Designing a minibinder for 2'-deoxynucleoside 5'-phosphate N-hydrolase 1

The starting design is a 90-residue minibinder that rests two helices against its target, 2'-deoxynucleoside 5'-phosphate N-hydrolase 1 from Caniformia. All structures and effects on binding here are computational predictions, not measurements.

Target sequence: MAAAAAGARESGEPGQPGQPGRRALYFCGSVRGGREDRALYGRIVSRLRRFGAVLTEHVAAAELGARVVVAEVTQPSLGVGYELGRAVALNKRILCLFRPQSGRVLSAMIRGAADGSRFQVLDYEEGEVEAMLDRYFEGDLP

Starting design: GIEELAALVKSGTPEEIEEGFVELFTAFEKGEADESAADPLGQAALAVFDRYKAAGDEEKARAFEAMLEEAHKLMPMVIELILAVVRRRR

This is the structural model for those sequences.
Amino acid sequence: MAAAAAGARESGEPGQPGQPGRRALYFCGSVRGGREDRALYGRIVSRLRRFGAVLTEHVAAAELGARVVVAEVTQPSLGVGYELGRAVALNKRILCLFRPQSGRVLSAMIRGAADGSRFQVLDYEEGEVEAMLDRYFEGDLP
Amino acid sequence: GIEELAALVKSGTPEEIEEGFVELFTAFEKGEADESAADPLGQAALAVFDRYKAAGDEEKARAFEAMLEEAHKLMPMVIELILAVVRRRR
């Protein structure tokens, strides 16, 4: 498929692949969480779909050119850490979501990687995750 | 182990921390430590690299980064984020 000059087109007409506002987001989270974590991941993915197609396979988002990598990092995970490392190496915009009321401790590697700009770690409470995502994608975050 | 490496990060020399990193990484590669070793390995690696840089020891900082590149070939899942952060801090 030839690259399209998508900046000149604003139509959402059927059959037009590669529209700029439909660029993928990548979401990853630990599979070792419990039922409540999986339900929460579902809520996060559902809300993220307002901002683009959401990919959830562990390696695909970095390879498919996702515009933002979103990671739920409350439960430590080698797979999530790997995806974050690939995202950093590819200079992706990264949002990590940490839920401090889980009683878990945020990885020191992830806290050390955060820069408050392209690599952000934001704390959230379960009931407020959608509002926080709305704020993240609405504003010009640093 | 993990607790020993964490103690070295707090009070050890960068050379001692590096030795502890290699020991824990080797145990992890052999399947003798579980994935809970990943964060302690990351903390140790950043401490070694940052402290060699702060001391102006560019040769040891470069050598340590090269060792991380070799470790990455063996265990990319553990080293990918570590190496990405170290390269950004280079």
């Amino acid at each position: 498929m030839a690259a399209a000059a998508a900046g000149a087109r604003e139509s959402g007409e059927p059959g037009q692949p590669g529209q700029p506002g439909r660029r993928a987001l990548y979401f990853c989270g630990s599979v070792r969480g419990g039922r409540e974590d999986r339900a929460l991941y579902g809520r996060i993915v559902s809300r993220l779909r307002r901002f683009g197609a959401v990919l959830t396979e562990h390696v695909a988002a970095a390879e498919l050119g996702a515009r933002v990598v979103v990671a739920e990092v409350t439960q430590p995970s080698l797979g999530v850490g790997y995806e974050l490392g690939r995202a950093v190496a590819l200079n992706k915009r990264i949002l990590c979501l940490f839920r401090p009321q889980s009683g878990r401790v945020l990885s020191a590697m992830i806290r050390g990687a955060a820069d408050g700009s392209r690599f952000q770690v934001l704390d959230y409470e379960e009931g407020e995750v959608e509002a926080m995502l709305d704020r993240y994608f609405e504003g010009d975050l640093p | 182990g993990i607790e020993e490496l964490a103690a070295l990060v707090k009070s050890g020399t960068p050379e001692e921390i590096e030795e502890g990193f290699v020991e824990l990484f080797t145990a992890f590669e052999k399947g003798e430590a579980d994935e809970s070793a990943a964060d302690p390995l990351g903390q140790a690696a950043l401490a070694v690299f940052d402290r060699y840089k702060a001391a102006g020891d560019e040769e040891k900082a470069r050598a340590f980064e090269a060792m991380l590149e070799e470790a990455h070939k063996l265990m990319p899942m553990v080293i990918e984020l570590i190496l990405a952060v170290v390269r950004r801090r280079r």

On binder helix 3, E35 forms a salt bridge with target R32, and D39 hydrogen bonds to target S107, A108 and M109. Binder helix 5 lays M77, E80, L81 and A84 along the target helix spanning L78 to V88. Binder L46, L81, I82 and V85 gather around target M109. Below, residues belong to the binder unless marked as the target's.

What does P76E+E80D do to helix 5, where P76 grazes target Y82 and E80 lies against target Y82, G85 and R86? Predicted affinity is far lower than the starting design's, and the candidate has no reliable placement. Aspartate may be too short to cover the same surface, though either mutation could be responsible.

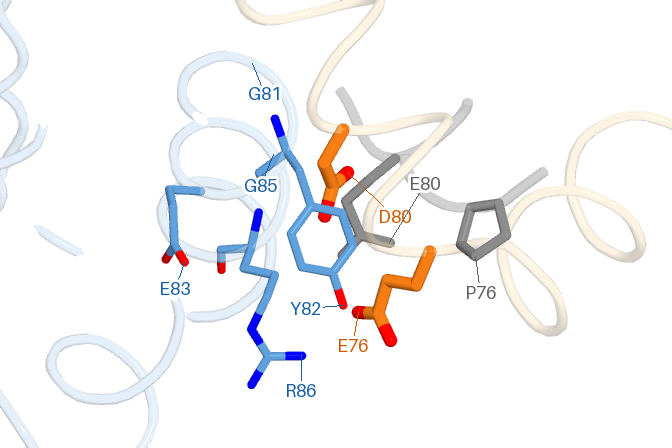
P76E+E80D is overlaid on the earlier pose near target Y82, G85 and R86, with old side chains gray, new ones orange and target residues blue. Only one of the repeated predictions is pictured each time, with dashes for its possible hydrogen bonds; the text goes by what most predictions agree on, which may be fewer bonds.

How does Q43W+E80W fare, replacing the same glutamate and a helix 3 glutamine that touches target A108? Computed binding goes down sharply, leaving no dependable pose. Two bulky rings may crowd the interface.

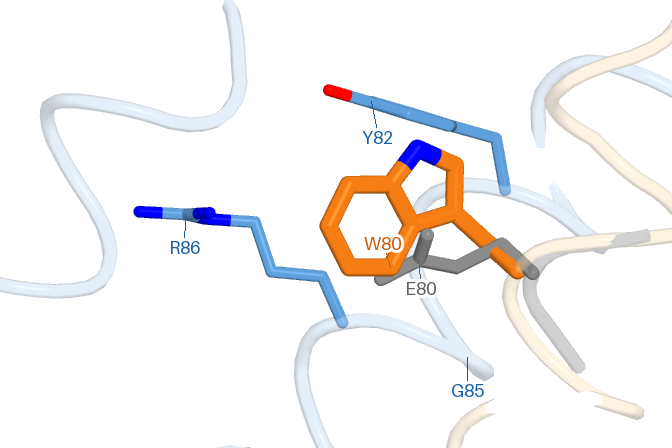
E80W is shown with target Y82, G85 and R86.

What follows from L81F+R88K, given that L81 contacts target L84, G85 and M109, and R88 hydrogen bonds to the backbone of target A113? This candidate is predicted to bind more tightly and becomes the running best. F81 keeps leucine's partners and adds target G81, I110, A113 and F119. K88 makes only glancing contacts, and V85 loses target A113. The ring plausibly fills a hydrophobic hollow beside the target's glycines, but its effect is not isolated.

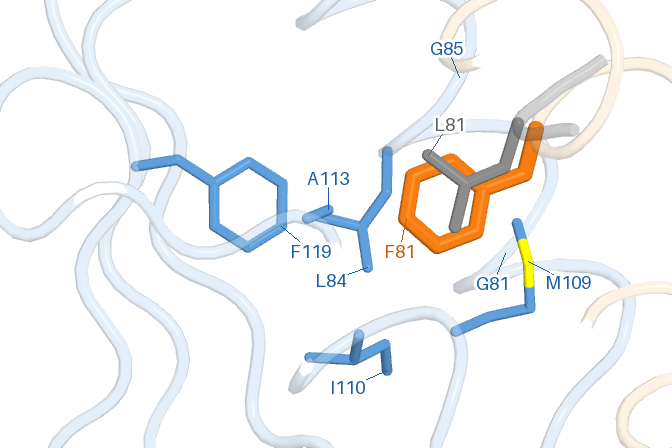
L81F is shown among target G81, L84, G85, M109, I110, A113 and F119.

What happens with A63S+A71K, at helix 4 positions that make no lasting target contact? Predicted affinity increases, and both mutations are carried forward. Neither new side chain engages the target. Elsewhere, K88 settles against target V88 and hydrogen bonds to target N91, while V78 loses target L78, so the effect may be indirect.

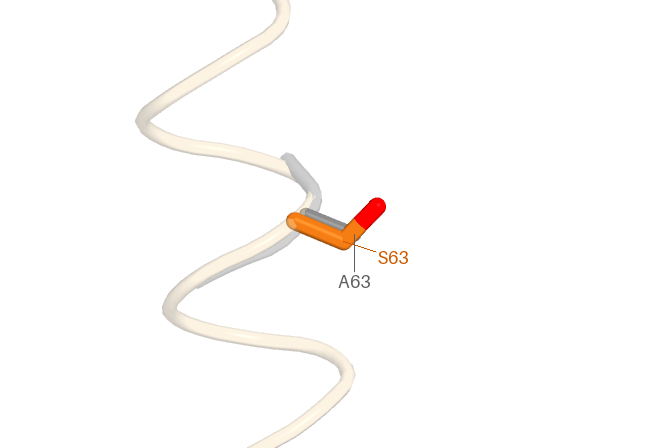
A63S is shown, with no target residue close enough to draw.

How does P76I+R89L compare, when P76 skims target Y82 and R89 hydrogen bonds to the backbone of target G112? It is computed to be strongly unfavorable, and its position on the target is uncertain. Leucine's side chain cannot donate a hydrogen bond, and removing proline may alter the start of helix 5.

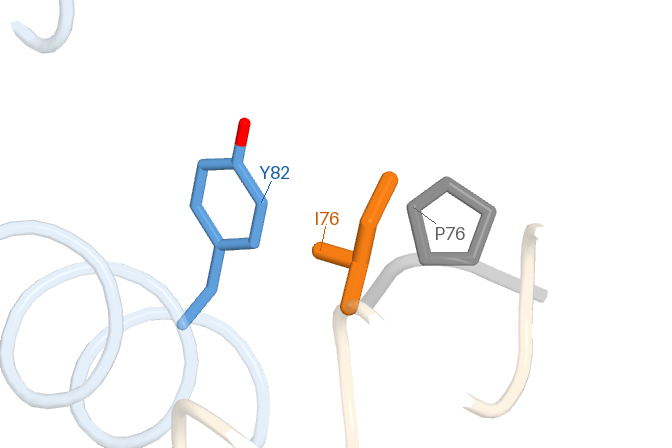
P76I is overlaid on the earlier pose beside target Y82.

What about D39G+A84P, where D39 bonds to target S107 and the backbone of target A108 and M109, and A84 meets target G85, V88 and A89? Predicted affinity decreases steeply, with no credible complex. Glycine removes a carboxylate suited to accepting backbone hydrogen bonds, and proline probably distorts helix 5.

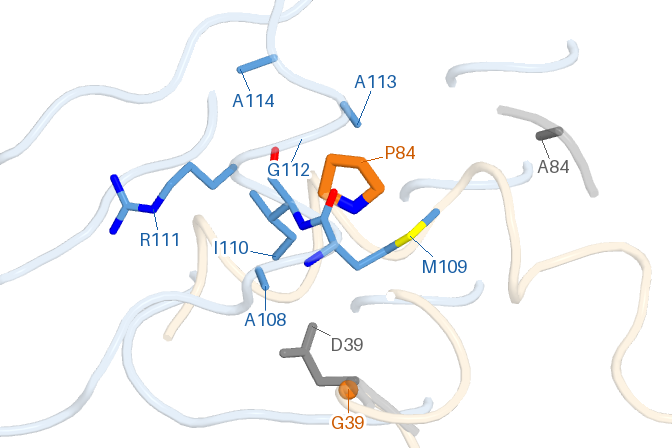
D39G+A84P is overlaid on the earlier pose near target A108 through A114.

What comes of S11N+E29R+M75E, in helix 1, helix 2 and a loop, all without steady target contact? Computed binding goes up, making this the running best. The new residues also form no persistent contacts, so the contacts do not explain the gain.

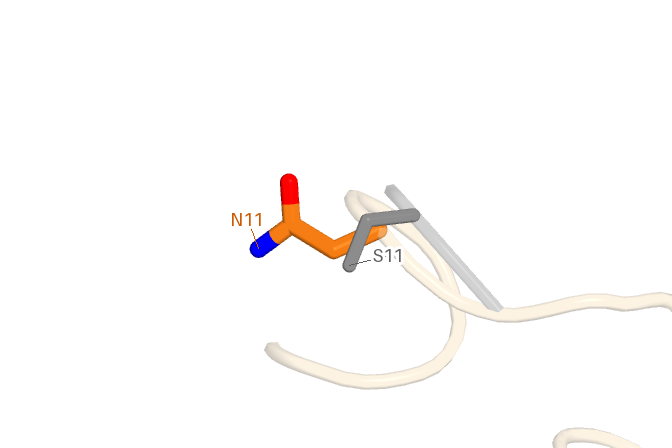
S11N is shown, with no target residue within drawing range.

What does F81I+A84S+K88E do, with F81 in its hollow, A84 against target G85 and V88, and K88 now just brushing target V88? The candidate is predicted to bind far more weakly and cannot be placed reliably. Branched isoleucine may fit the hollow poorly, and serine brings a polar group to a nonpolar contact.

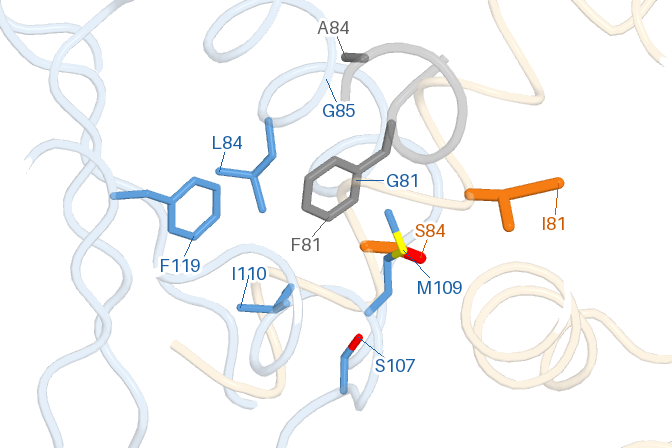
F81I+A84S is overlaid on the earlier pose near target L84, G85, M109 and F119.

How does A38K+P76D turn out, given light contacts from A38 in helix 3 to target L78 and from P76 to target Y82? Predicted affinity is much lower, and no clear pose emerges. Charges may be costly beside these largely nonpolar target residues.

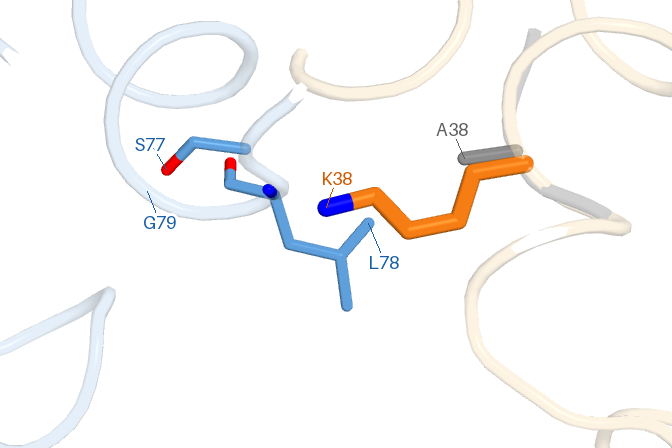
A38K is overlaid on the earlier pose beside target S77, L78 and G79.

What results from E35L+D39Q+M77S, when E35 pairs with target R32, D39 bonds to target S107 through M109, and M77 covers target L78 and Y82? Computed binding goes down heavily, with no trustworthy placement. Losing both acidic groups and a hydrophobic side chain probably weakens the hold of both helices.

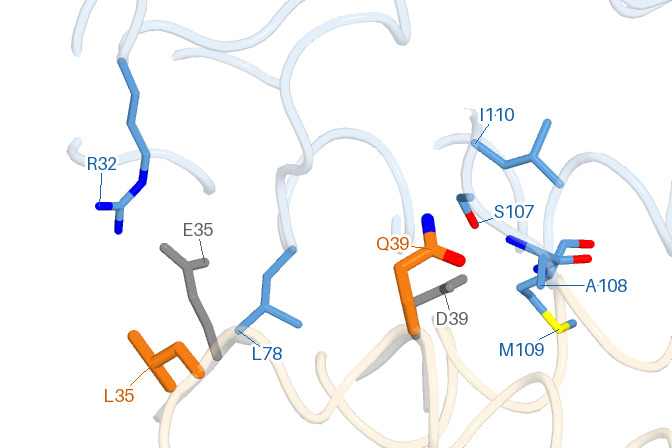
E35L+D39Q is overlaid on the earlier pose near target R32, L78, S107 and M109.

What is the effect of F81A+K88R, which exchanges the ring between target L84 and M109 for a methyl group and restores arginine where K88 grazes target V88? The pair is computed to be very unfavorable, leaving the pose unresolved. Since the starting design accommodates R88, an emptied hollow is the likelier cause.

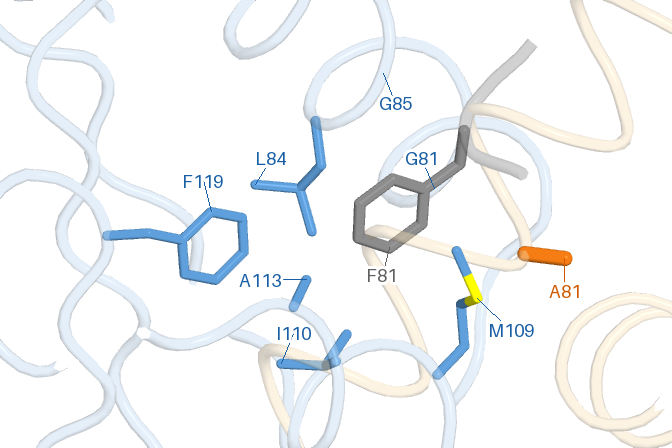
F81A is overlaid on the earlier pose among target L84, M109, I110 and F119.

How does E35L+D39H+P76K fare, changing the partners of target R32, target S107 through M109 and, marginally, target Y82? Predicted affinity decreases greatly, and no convincing arrangement appears. Leucine cannot form the salt bridge, and histidine probably cannot reproduce aspartate's hydrogen bonds.

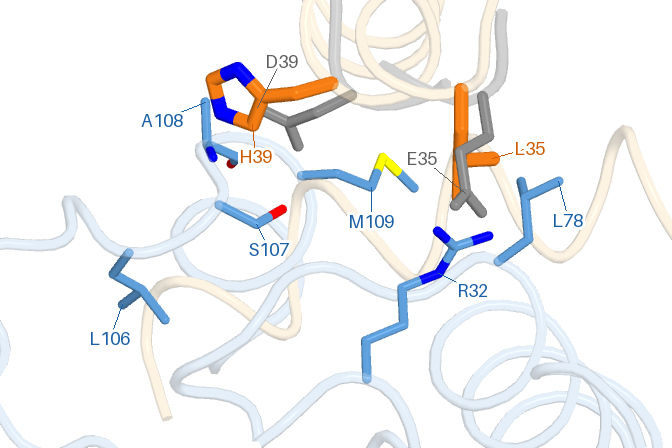
E35L+D39H is overlaid on the earlier pose near target R32, L78, S107 and A108.

What happens with M77K+F81L, replacing the methionine on target L78 and Y82 and returning the ring in the hollow to leucine? Predicted affinity is about unchanged, and the running best stays. K77 touches only target Y82, while L81 meets target L84, G85 and M109. Lysine's long hydrocarbon stem may partly substitute for methionine. Leucine appears adequate here, which cautions against crediting phenylalanine alone for the earlier gain.

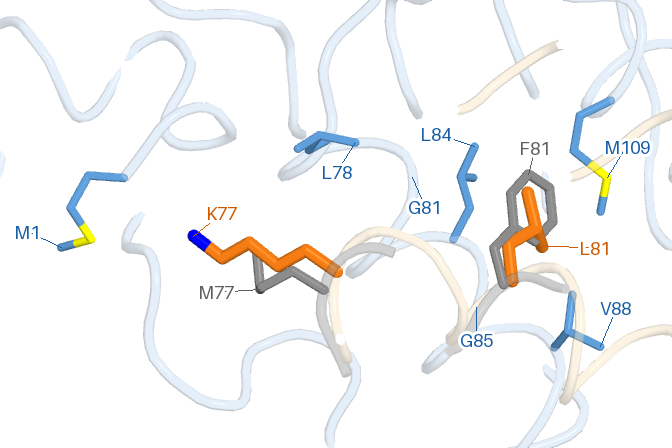
M77K+F81L is shown with target L78, L84, G85 and M109.

And what of M77A+F81Y, at those same two contact sites? This candidate is predicted to bind much more weakly. A77 scarcely reaches target L78 and Y82. Y81 hydrogen bonds to the backbone of target M109 but loses target G81, A113 and F119. V85 also loses target M109, and R89 its bond to target G112. The hydroxyl may shift the ring and its helix, while alanine probably supplies too little packing.

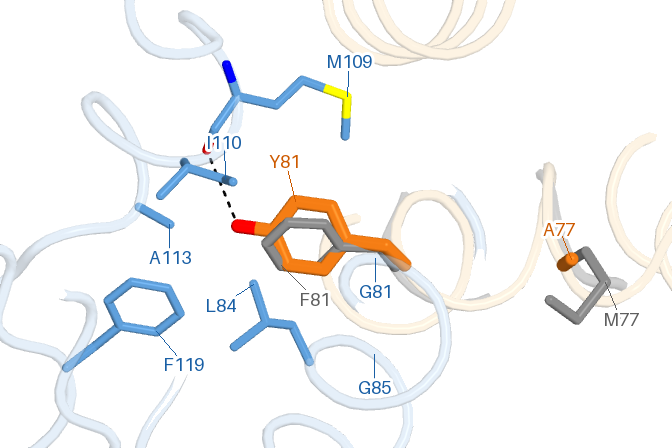
M77A+F81Y is shown with target G81, M109, A113 and F119.

What does E35D+P76I do, where E35 reaches target R32 and L78, and P76 sits at the edge of target Y82? Computed binding goes down a long way, with no dependable pose. Aspartate keeps the charge but may lack the reach. P76I also appears in an earlier large loss and could be responsible itself.

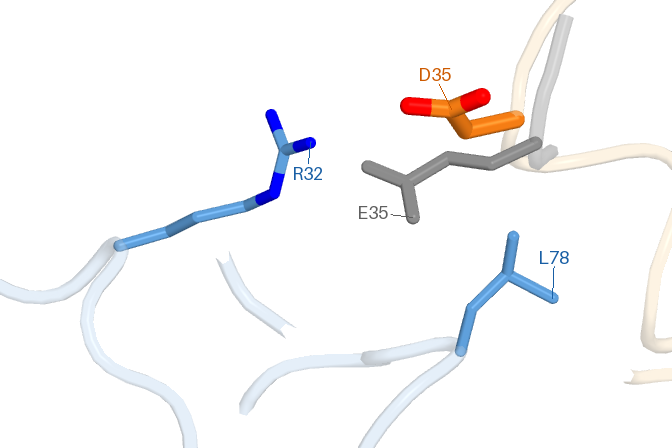
E35D is overlaid on the earlier pose beside target R32 and L78.

How does E80K+F81W compare, with E80 against target Y82, G85 and R86, and F81 reaching target I110 and F119? Predicted affinity is far lower, and the placement is uncertain. Lysine may repel target R86, and tryptophan may overfill the hollow.

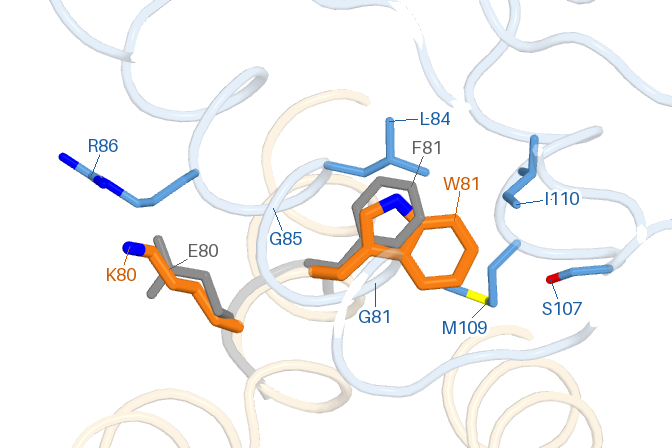
E80K+F81W is shown with target L84, G85, R86, M109 and I110.

The overall best carries S11N+E29R+A63S+A71K+M75E+L81F+R88K. Its predicted affinity is far higher than the starting design's, and its interface is confidently modelled.

Final design: GIEELAALVKNGTPEEIEEGFVELFTAFRKGEADESAADPLGQAALAVFDRYKAAGDEEKARSFEAMLEEKHKLEPMVIEFILAVVRKRR

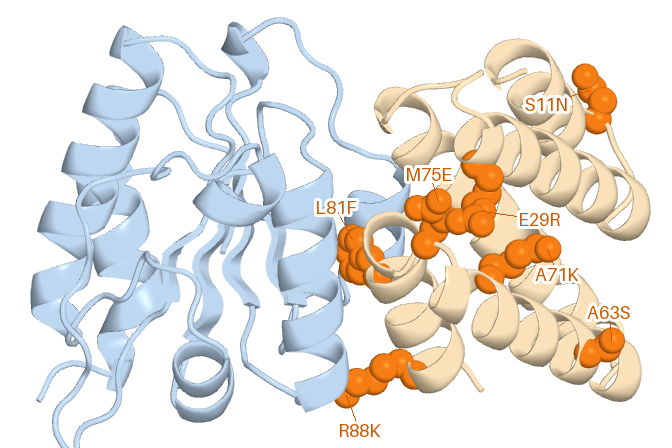
The final complex shows the target in pale blue and the binder in pale orange, with side chains that differ from the start as orange spheres.

The predictions favor a hydrophobic center with polar anchors around it. Position 81 suits phenylalanine, with leucine comparable alongside K77, while L46, I82 and V85 supply nonpolar contact around target M109. The favored designs keep a long side chain at 77, a small alanine at 84, and glutamate at 80 beside target R86. They also keep E35 for target R32, D39 for target S107 through M109, and R89 for the backbone of target G112.

The predictions disfavor candidates that replace those anchors or P76, shorten 77, put serine or proline at 84, or put alanine, isoleucine, tyrosine or tryptophan at 81. The same goes for aspartate, tryptophan or lysine at 80. Because every candidate combines mutations, these preferences for individual positions remain inferences.